# Reshaping a Two-Helix Binder for a Receiver Domain

The target is a response regulator receiver domain-containing protein from Hyphomicrobiales.

Target sequence: MTGKTGPTVIVVDDDDAVRHSLQFALELEGFQVRTYGNGEQLLSAGLIARGGCLVIDYSMPGLDGLALLARLRANGVCVPAILISARLTEDVRRRAAEAGYRRILEKPLEGPALVDCIRQATSPDVGGSGTSLR

Starting binder sequence: SNFLGMSTKEQLAEIDRILREILAGYEALILDLKAENDELYEMAKEAHMDALNAKMAHPDIVKEWEKANQ

This is the structural model for those sequences.
Amino acid sequence: MTGKTGPTVIVVDDDDAVRHSLQFALELEGFQVRTYGNGEQLLSAGLIARGGCLVIDYSMPGLDGLALLARLRANGVCVPAILISARLTEDVRRRAAEAGYRRILEKPLEGPALVDCIRQATSPDVGGSGTSLR
Amino acid sequence: SNFLGMSTKEQLAEIDRILREILAGYEALILDLKAENDELYEMAKEAHMDALNAKMAHPDIVKEWEKANQ
């Protein structure tokens, strides 16, 4: 009967097994997790996440992770976002900052790194925005 | 089954199946250990993350292979 009390994390990745296993891992850490297989599904769901964090894979067919966040920001969604990328070039880094990503994590992920980034993004932040990508 | 006798497409599909099985296996193990053994629980979570990283890389490999064969 207890309500869900952990921060909400929205995961977007086109691999169903990756979505399932990320959800499993993050729920172990106390997060409330929703997953979507592509950006169109997320946009169609009318995502109005109040607090929480987005975790978006860069490399997806259709709307990639950069285009997806740009669309979300244009629709007024201000939730912090973390990009997961197989290759982190200076071009990707610059474009992710322009799209408004708070952090970028390069694959392969270290176990605590994703959770730590999400905890930072979802904690009551007394400081500035999460636009630092360094 | 004869992995090396498969085509590359079939080998990639078999690797996908194996990775899914490994993930499911660690998830079940993690749930069994959660209340009983903190050290093994944390080790199982690390192994799950290793398998998850392999699974995350697999679709990228498939996409590259598909581009090369168009």

Every structure and every change in binding described here is computed; none has been measured.

## Across both helices, and position 53

The first variant puts lysine in place of Arg20, phenylalanine in place of Glu27 and asparagine in place of Met56. In the starting binder, Arg20 on helix 1 pairs its charge with the target's Asp16 and lies on Ala17. Glu27, also on helix 1, hydrogen-bonds to the target's His20 and Ser21 and rests on Phe24. Met56 on helix 2 fits among the target's Val18, Leu22, Lys107 and Leu109. With these three changes, the binder is predicted to hold the target far less firmly, so the start remains the running best. The model gives no interface clear enough to read. One likely factor is the polar asparagine at a largely nonpolar spot, though the three changes are not separated.

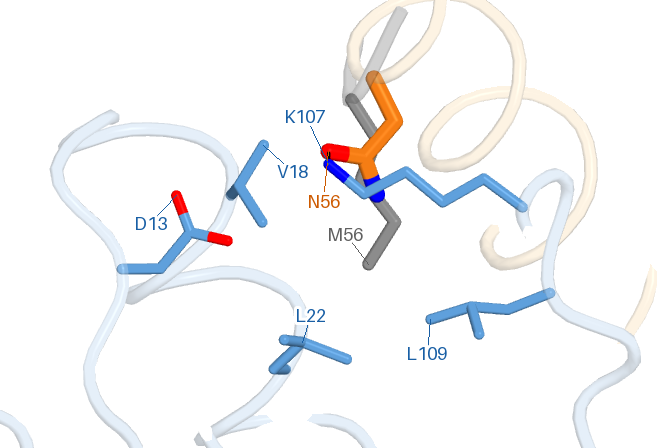
Asparagine in place of the binder's Met56, near the target's Val18, Leu22, Lys107 and Leu109 (old side chain gray, new one orange, target residues blue). The close-ups each come from a single predicted structure, whose polar contacts are dashed; only those that persist from model to model count as bonds in the text.

The next variant has a single change: phenylalanine in place of Asn53, midway along helix 2. Asn53 touches the target's Pro108 and Leu109, and its side chain hydrogen-bonds to the backbone of Leu109. If the binder is given this phenylalanine, it will likely bind the target better, and the variant becomes the running best. Phe53 gives up the hydrogen bond and lies against the target's Leu109, Glu110 and Leu114. The larger nonpolar surface probably more than repays the lost bond in this setting.

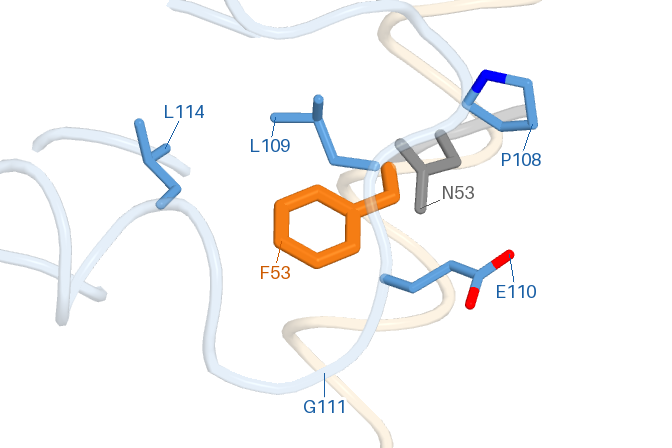
Phenylalanine in place of the binder's Asn53, near the target's Pro108, Leu109, Glu110 and Leu114.

Three changes come together next: aspartate in place of Glu27, tyrosine in place of Phe53 and alanine in place of Asp60. Glu27 and Phe53 have the contacts already described, while Asp60, further along helix 2, forms a salt bridge with the target's Lys107 and touches Ala86. The interaction made by this variant is predicted to lose a great deal of strength against the running best, which stays as it was. Asp27 keeps His20 and Phe24 but loses Ser21. Tyr53 even adds hydrogen bonds to the backbone of the target's Gly111 and Leu114. Ala60 keeps only a faint contact with Ala86, and the missing charge opposite Lys107 is a plausible part of the loss.

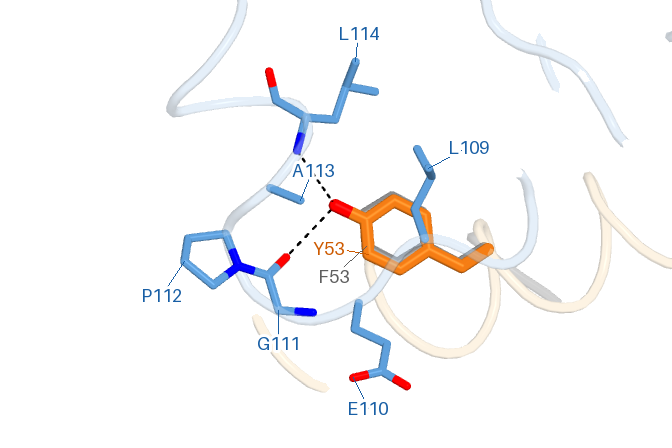
Tyrosine in place of the binder's Phe53, near the target's Leu109, Glu110, Gly111 and Leu114.

## The middle of helix 2: positions 49, 52 and 53

This variant carries phenylalanine in place of Met49 and isoleucine in place of Leu52. Met49 only grazes the target's Ala25, Gly111 and Val115, while Leu52 sits against Ser21 and Leu22. A quick pass on the pair: it seems to help binding, by prediction, and both changes are carried forward. Phe49 now rests on the target's Ala25, Leu26, Glu29 and Val115, while Ile52 keeps the contacts of Leu52. The broader aromatic surface at 49 is the likelier source of the gain, but the pair is not split.

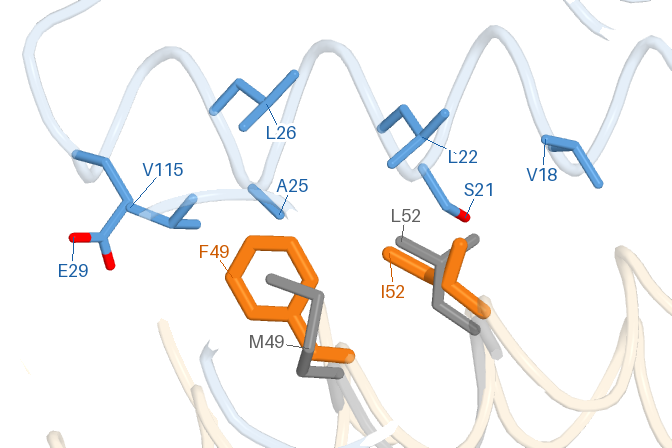
Phenylalanine in place of the binder's Met49 and isoleucine in place of Leu52, near the target's Leu22, Ala25, Leu26, Glu29 and Val115.

Now asparagine in place of Phe53 stands alone. Phe53 is the ring lying against the target's Leu109, Glu110 and Leu114. The binder is altered by this one change, and its predicted grip on the target is thereby greatly loosened; Phe53 stays in the running best. Asn53 regains Pro108 and its hydrogen bond to the backbone of Leu109. Phe49 shifts too, leaving Leu26, Glu29 and Val115 for Leu22, Leu109 and Gly111. A likely reason is the lost nonpolar surface at 53, at least with isoleucine at 52.

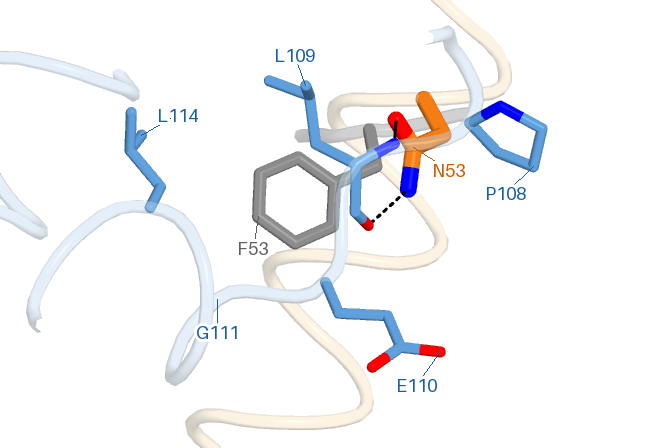
Asparagine in place of the binder's Phe53, near the target's Pro108, Leu109, Glu110 and Leu114.

Change: serine in place of Leu4, methionine in place of Phe49 and asparagine in place of Phe53. Leu4, in the binder's opening loop, has no lasting contact with the target; the two phenylalanines cover the patches just described. Predicted effect on the binder's hold on the target: much looser, and the running best is kept. Met49 reaches only Leu109 and Gly111, and Asn53 again bonds to the backbone of Leu109. Met56 also loses its backbone hydrogen bond to the target's Lys107. Giving up two aromatic rings probably costs nonpolar contact, but the shares of the three changes are unknown.

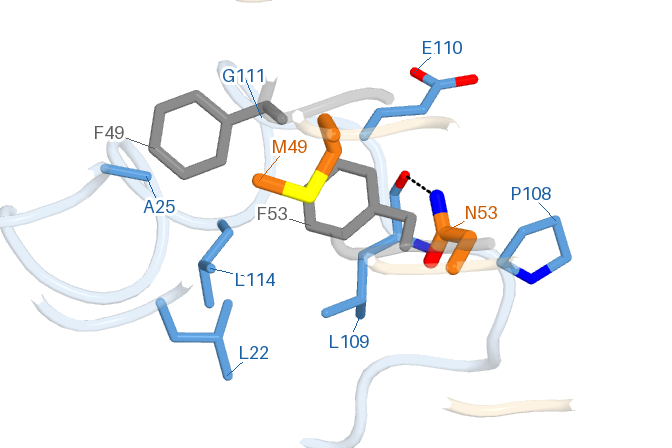
Methionine in place of the binder's Phe49 and asparagine in place of Phe53, near the target's Leu22, Ala25, Pro108, Leu109 and Gly111.

Next come valine in place of Ile52 and histidine in place of Lys63. Ile52 rests on the target's Ser21 and Leu22; Lys63, near the end of helix 2, has a faint contact with Ser59. With both changes, the binder is expected to hold the target less firmly, and neither is kept. Val52 touches Ser21 but no longer Leu22, and His63 has no steady contact. Valine's smaller side chain may offer too little nonpolar surface, though histidine could share the blame.

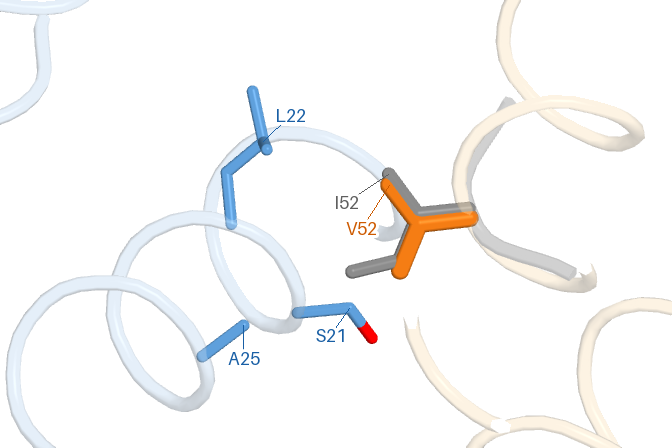
Valine in place of the binder's Ile52, near the target's Ser21, Leu22 and Ala25.

Another trio puts arginine in place of Phe49, histidine in place of Phe53 and asparagine in place of Lys63. The old residues are the two rings on the target's nonpolar patches and the lysine close to Ser59. If the binder is given all three, it will likely bind the target far worse, so the running best is unchanged. No dependable interface is modelled, leaving no new contacts to compare. Placing a charged side chain where Phe49 meets Ala25, Leu26 and Val115 is a likely problem.

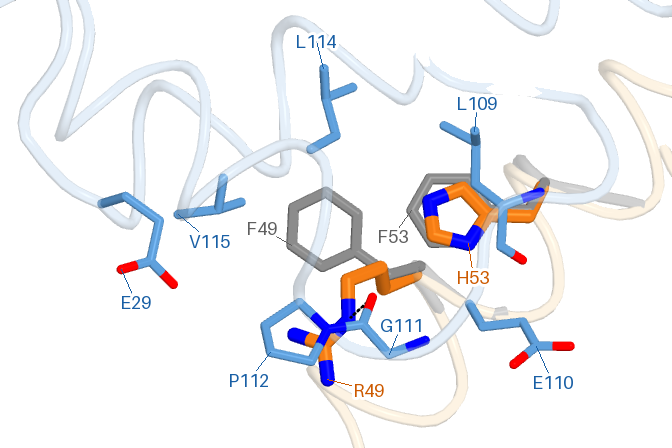
Arginine in place of the binder's Phe49 and histidine in place of Phe53, near the target's Glu29, Leu109, Gly111, Leu114 and Val115.

The following variant has asparagine in place of Ile52 and valine in place of Phe53. Ile52 meets the target's Ser21 and Leu22, and Phe53 meets Leu109, Glu110 and Leu114. The interaction made by this variant is predicted to lose much of its strength against the running best, which stands. Again the model offers no reliable placement. A polar side chain at 52 and a much smaller one at 53 both reduce nonpolar surface, which probably contributes.

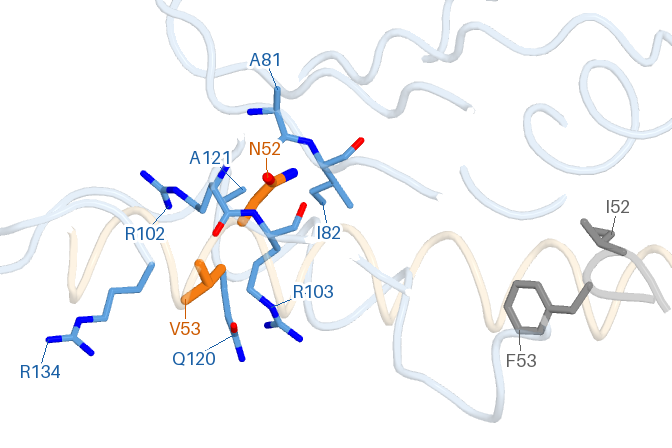
Valine in place of the binder's Phe53 and asparagine in place of Ile52, laid onto the earlier design's pose, with the target's Ile82, Arg102, Arg103 and Arg134 among the residues drawn.

## The start of helix 2, near the target's Leu28

Here leucine in place of Tyr41 is tried by itself. Tyr41, at the start of helix 2, makes only light contact with the target's Leu28. A quick pass on this change: it seems to hurt predicted binding badly, and Tyr41 is retained. Leu41 has no steady contact, while the binder's Lys34 moves against Leu28 and Phe49 loses Glu29. Leucine lacks the aromatic ring, but these small shifts do not explain so large a drop.

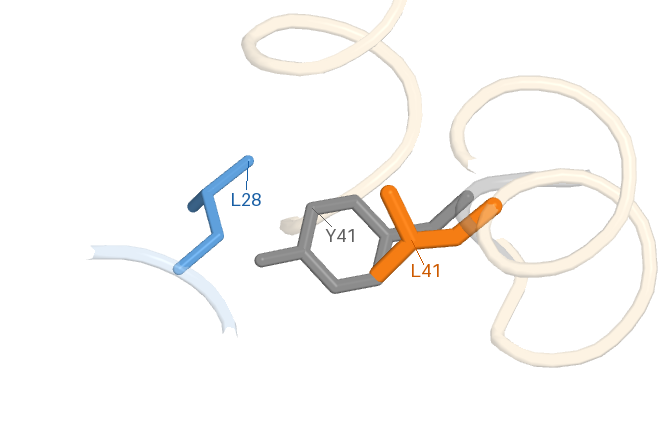
Leucine in place of the binder's Tyr41, near the target's Leu28.

Position 41 changes again, to arginine in place of Tyr41, alongside histidine in place of Asp50 and serine in place of Asp60. Tyr41 lightly meets the target's Leu28, Asp50 skims Gly111, and Asp60 pairs with Lys107 and touches Ala86. The binder is altered by all three, and its modelled grip on the target is thereby loosened severely; none is carried forward. There is no trustworthy interface to inspect. Serine cannot supply the negative charge that faces Lys107, a probable contributor.

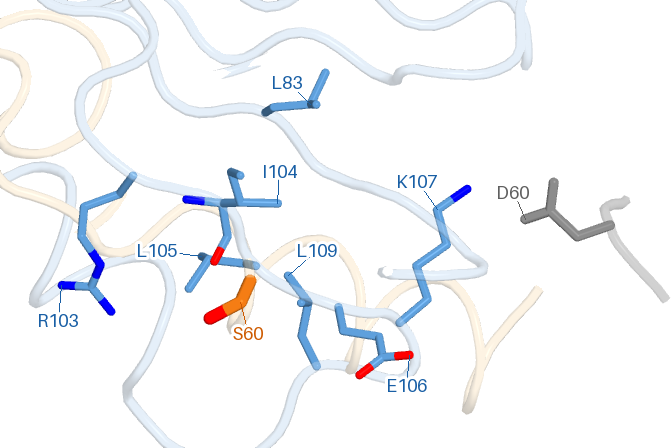
Serine in place of the binder's Asp60, laid onto the earlier design's pose, near the target's Leu83, Lys107 and Leu109.

Change: phenylalanine in place of Leu31, phenylalanine in place of Tyr41 and valine in place of Ile52. Leu31 on helix 1 rests on the target's Phe24; Tyr41 and Ile52 have the contacts given above. Predicted effect on the binder's hold on the target: far looser, so the running best remains. Phe31 loses its steady contact with Phe24, while Phe41 and Val52 keep the contacts of the residues they replace. The bulkier ring at 31 may fit poorly there, though the other two changes are not excluded.

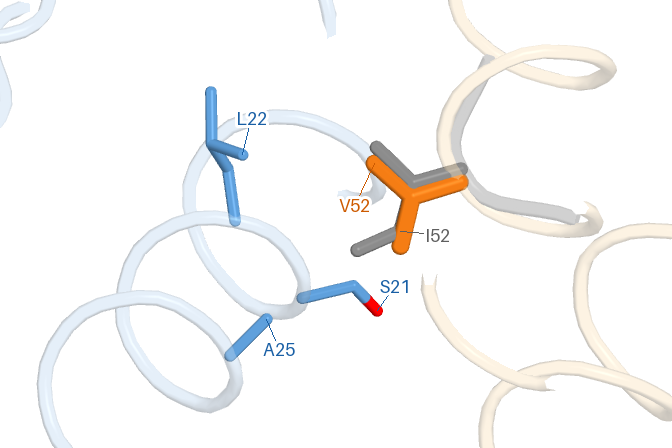
Valine in place of the binder's Ile52, near the target's Ser21, Leu22 and Ala25.

## Helix 2 again, from position 49 to 60

This variant combines tyrosine in place of Phe49, valine in place of Ile52 and tyrosine in place of Phe53. The three old residues cover a largely nonpolar stretch of the target, from Ser21 and Leu22 through Ala25 and Val115 to Leu109 and Leu114. With these changes, the binder is predicted to hold the target far less firmly, and the running best is kept. Tyr49 loses Leu26 but hydrogen-bonds to Glu29, Val52 keeps its contacts, and Tyr53 gains a hydrogen bond to the backbone of Gly111. The contacts do not account for the loss.

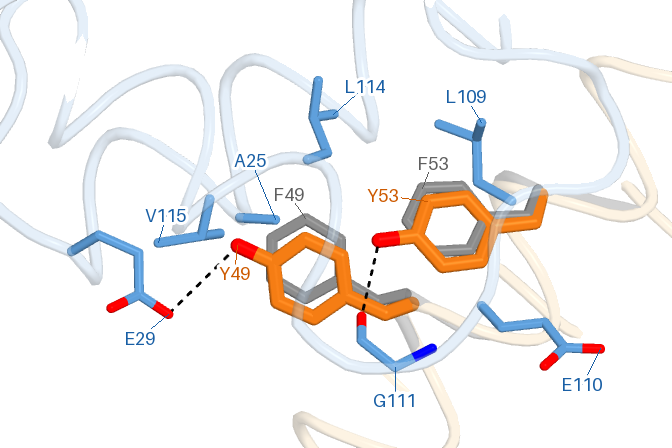
Tyrosine in place of the binder's Phe49 and of Phe53, near the target's Ala25, Glu29, Leu109, Gly111 and Val115.

The next set is methionine in place of Phe49, asparagine in place of Phe53 and glutamate in place of Asp60. The two rings hold their nonpolar patches, and Asp60 holds Lys107. If the binder is given this set, it will likely bind the target worse, and no change is kept. Met49 touches Leu109 and Gly111, Asn53 bonds to the backbone of Leu109, and Glu60 has no steady contact. Glutamate has the same charge but is longer, and losing Lys107 may be part of the cost.

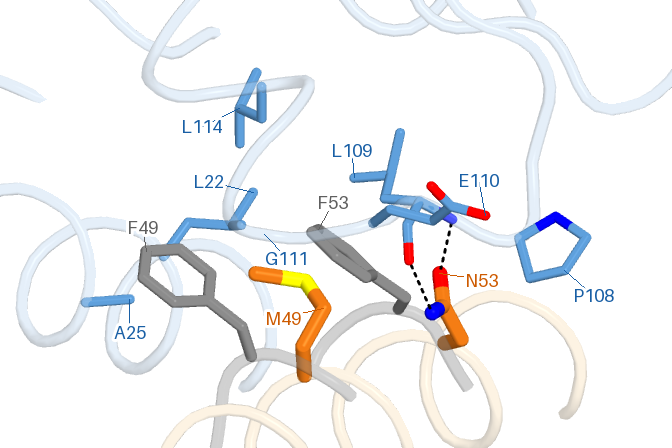
Methionine in place of the binder's Phe49 and asparagine in place of Phe53, near the target's Leu22, Ala25, Pro108, Leu109 and Gly111.

Then come alanine in place of Asp32, leucine in place of Ile52 and asparagine in place of Phe53. Asp32 on helix 1 has no steady contact with the target; Ile52 and Phe53 sit where they did before. The interaction made by this variant is predicted to gain strength over the running best, and all three changes are carried forward. Leu52 keeps Ser21 and Leu22, Asn53 regains the backbone of Leu109, and Phe49 turns toward Leu109 and Gly111. Asn53 alone is unfavorable earlier, so its neighbors seem to matter, but the contacts do not show which one.

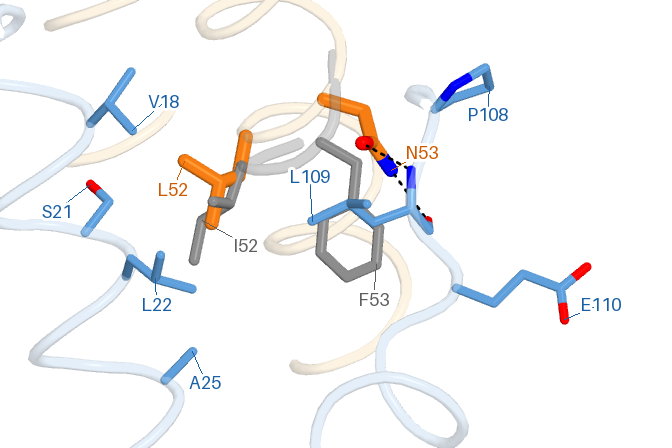
Asparagine in place of the binder's Phe53 and leucine in place of Ile52, near the target's Ser21, Leu22, Pro108 and Leu109.

## The binder's loops and the target's acidic edge

Here threonine takes the place of Ser7, proline the place of Glu39 and histidine the place of Pro59. Ser7 and Glu39, both in loops, have no steady contact with the target, and Pro59 on helix 2 only skims Asp15. A quick pass on the trio: it seems to help binding, by prediction, and the variant becomes the running best. His59 hydrogen-bonds to the target's Asp14 and rests on Asp15. A polar side chain that can carry positive charge suits this acidic edge, though the loop changes may also contribute.

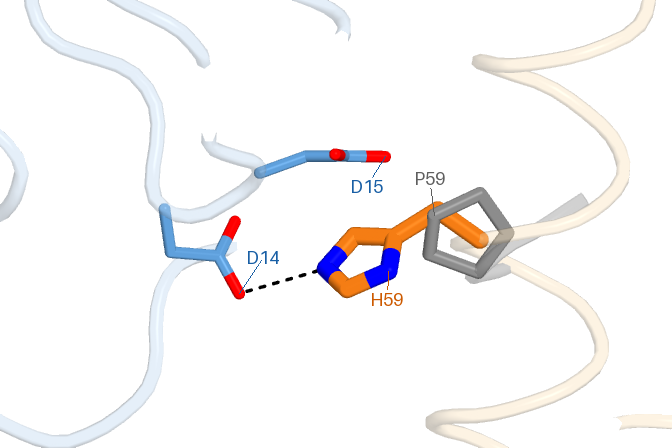
Histidine in place of the binder's Pro59, near the target's Asp14 and Asp15.

The last variant has glutamine in place of Glu27 and phenylalanine in place of Tyr41. Glu27 hydrogen-bonds to the target's His20 and Ser21 and rests on Phe24; Tyr41 lightly meets Leu28. The binder is altered by both changes, and its predicted grip on the target is thereby kept about as it was, so the running best is not replaced. Gln27 and Phe41 keep the old contacts. Glutamine is close to glutamate in size and still hydrogen-bonds, which probably explains why the missing charge matters little.

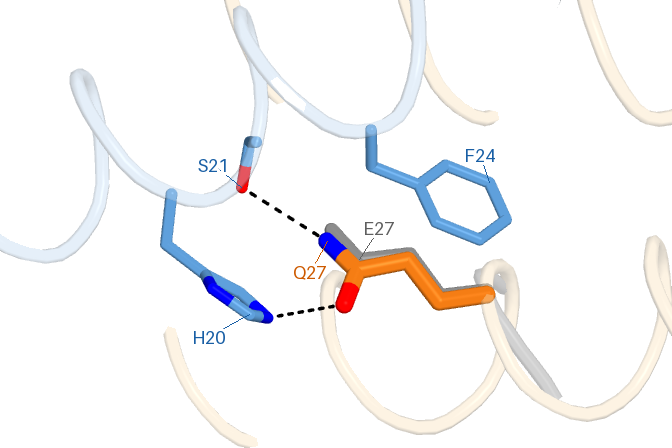
Glutamine in place of the binder's Glu27, near the target's His20, Ser21 and Phe24.

## The final design

The overall best is the variant with Thr7, Pro39 and His59. It also carries Ala32 and Phe49, while positions 52 and 53 are back to their original leucine and asparagine. It is predicted to bind far better than the start.

Final binder sequence: SNFLGMTTKEQLAEIDRILREILAGYEALILALKAENDPLYEMAKEAHFDALNAKMAHHDIVKEWEKANQ

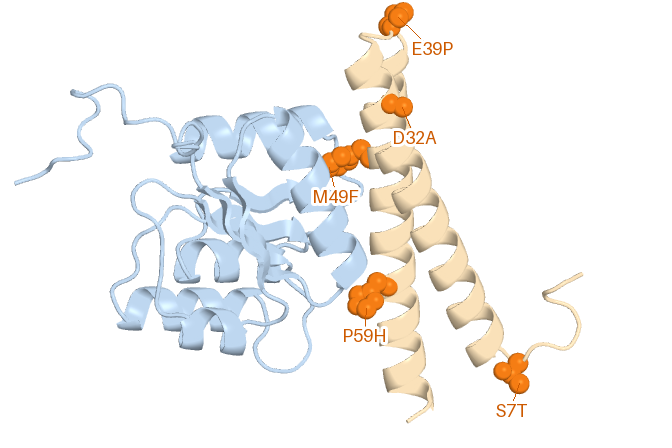
The whole final complex, target pale blue and binder pale orange, with the side chains that differ from the start as orange spheres.

## What this target wants from a binder

The predictions favor a nonpolar center on helix 2 framed by charged and polar contacts. At 49, phenylalanine is the best choice seen; methionine, tyrosine and arginine appear only in weaker sets once it is in place. At 52, leucine or isoleucine suits Ser21 and Leu22, while valine and asparagine occur only in losing combinations. Position 53 depends on its surroundings: phenylalanine and asparagine each appear in a running best, but tyrosine, histidine and valine do not.

Around this center, Asp60 is worth keeping opposite the target's Lys107, since alanine, serine and glutamate all accompany losses. Histidine at 59 suits Asp14 and Asp15. At 27, a side chain that hydrogen-bonds to His20 and Ser21 is favored, and glutamate and glutamine look equivalent. At 41, leucine alone is costly, whereas phenylalanine can be tolerated, so an aromatic ring is the safer choice. Arg20, Leu31, Met56 and Lys63 are best left alone, though the evidence there comes only from combined changes.

What to avoid is polar or charged side chains in the nonpolar center, and the loss of charge partners at its edge. A new hydrogen bond is no guarantee of a gain, as the tyrosine variants show.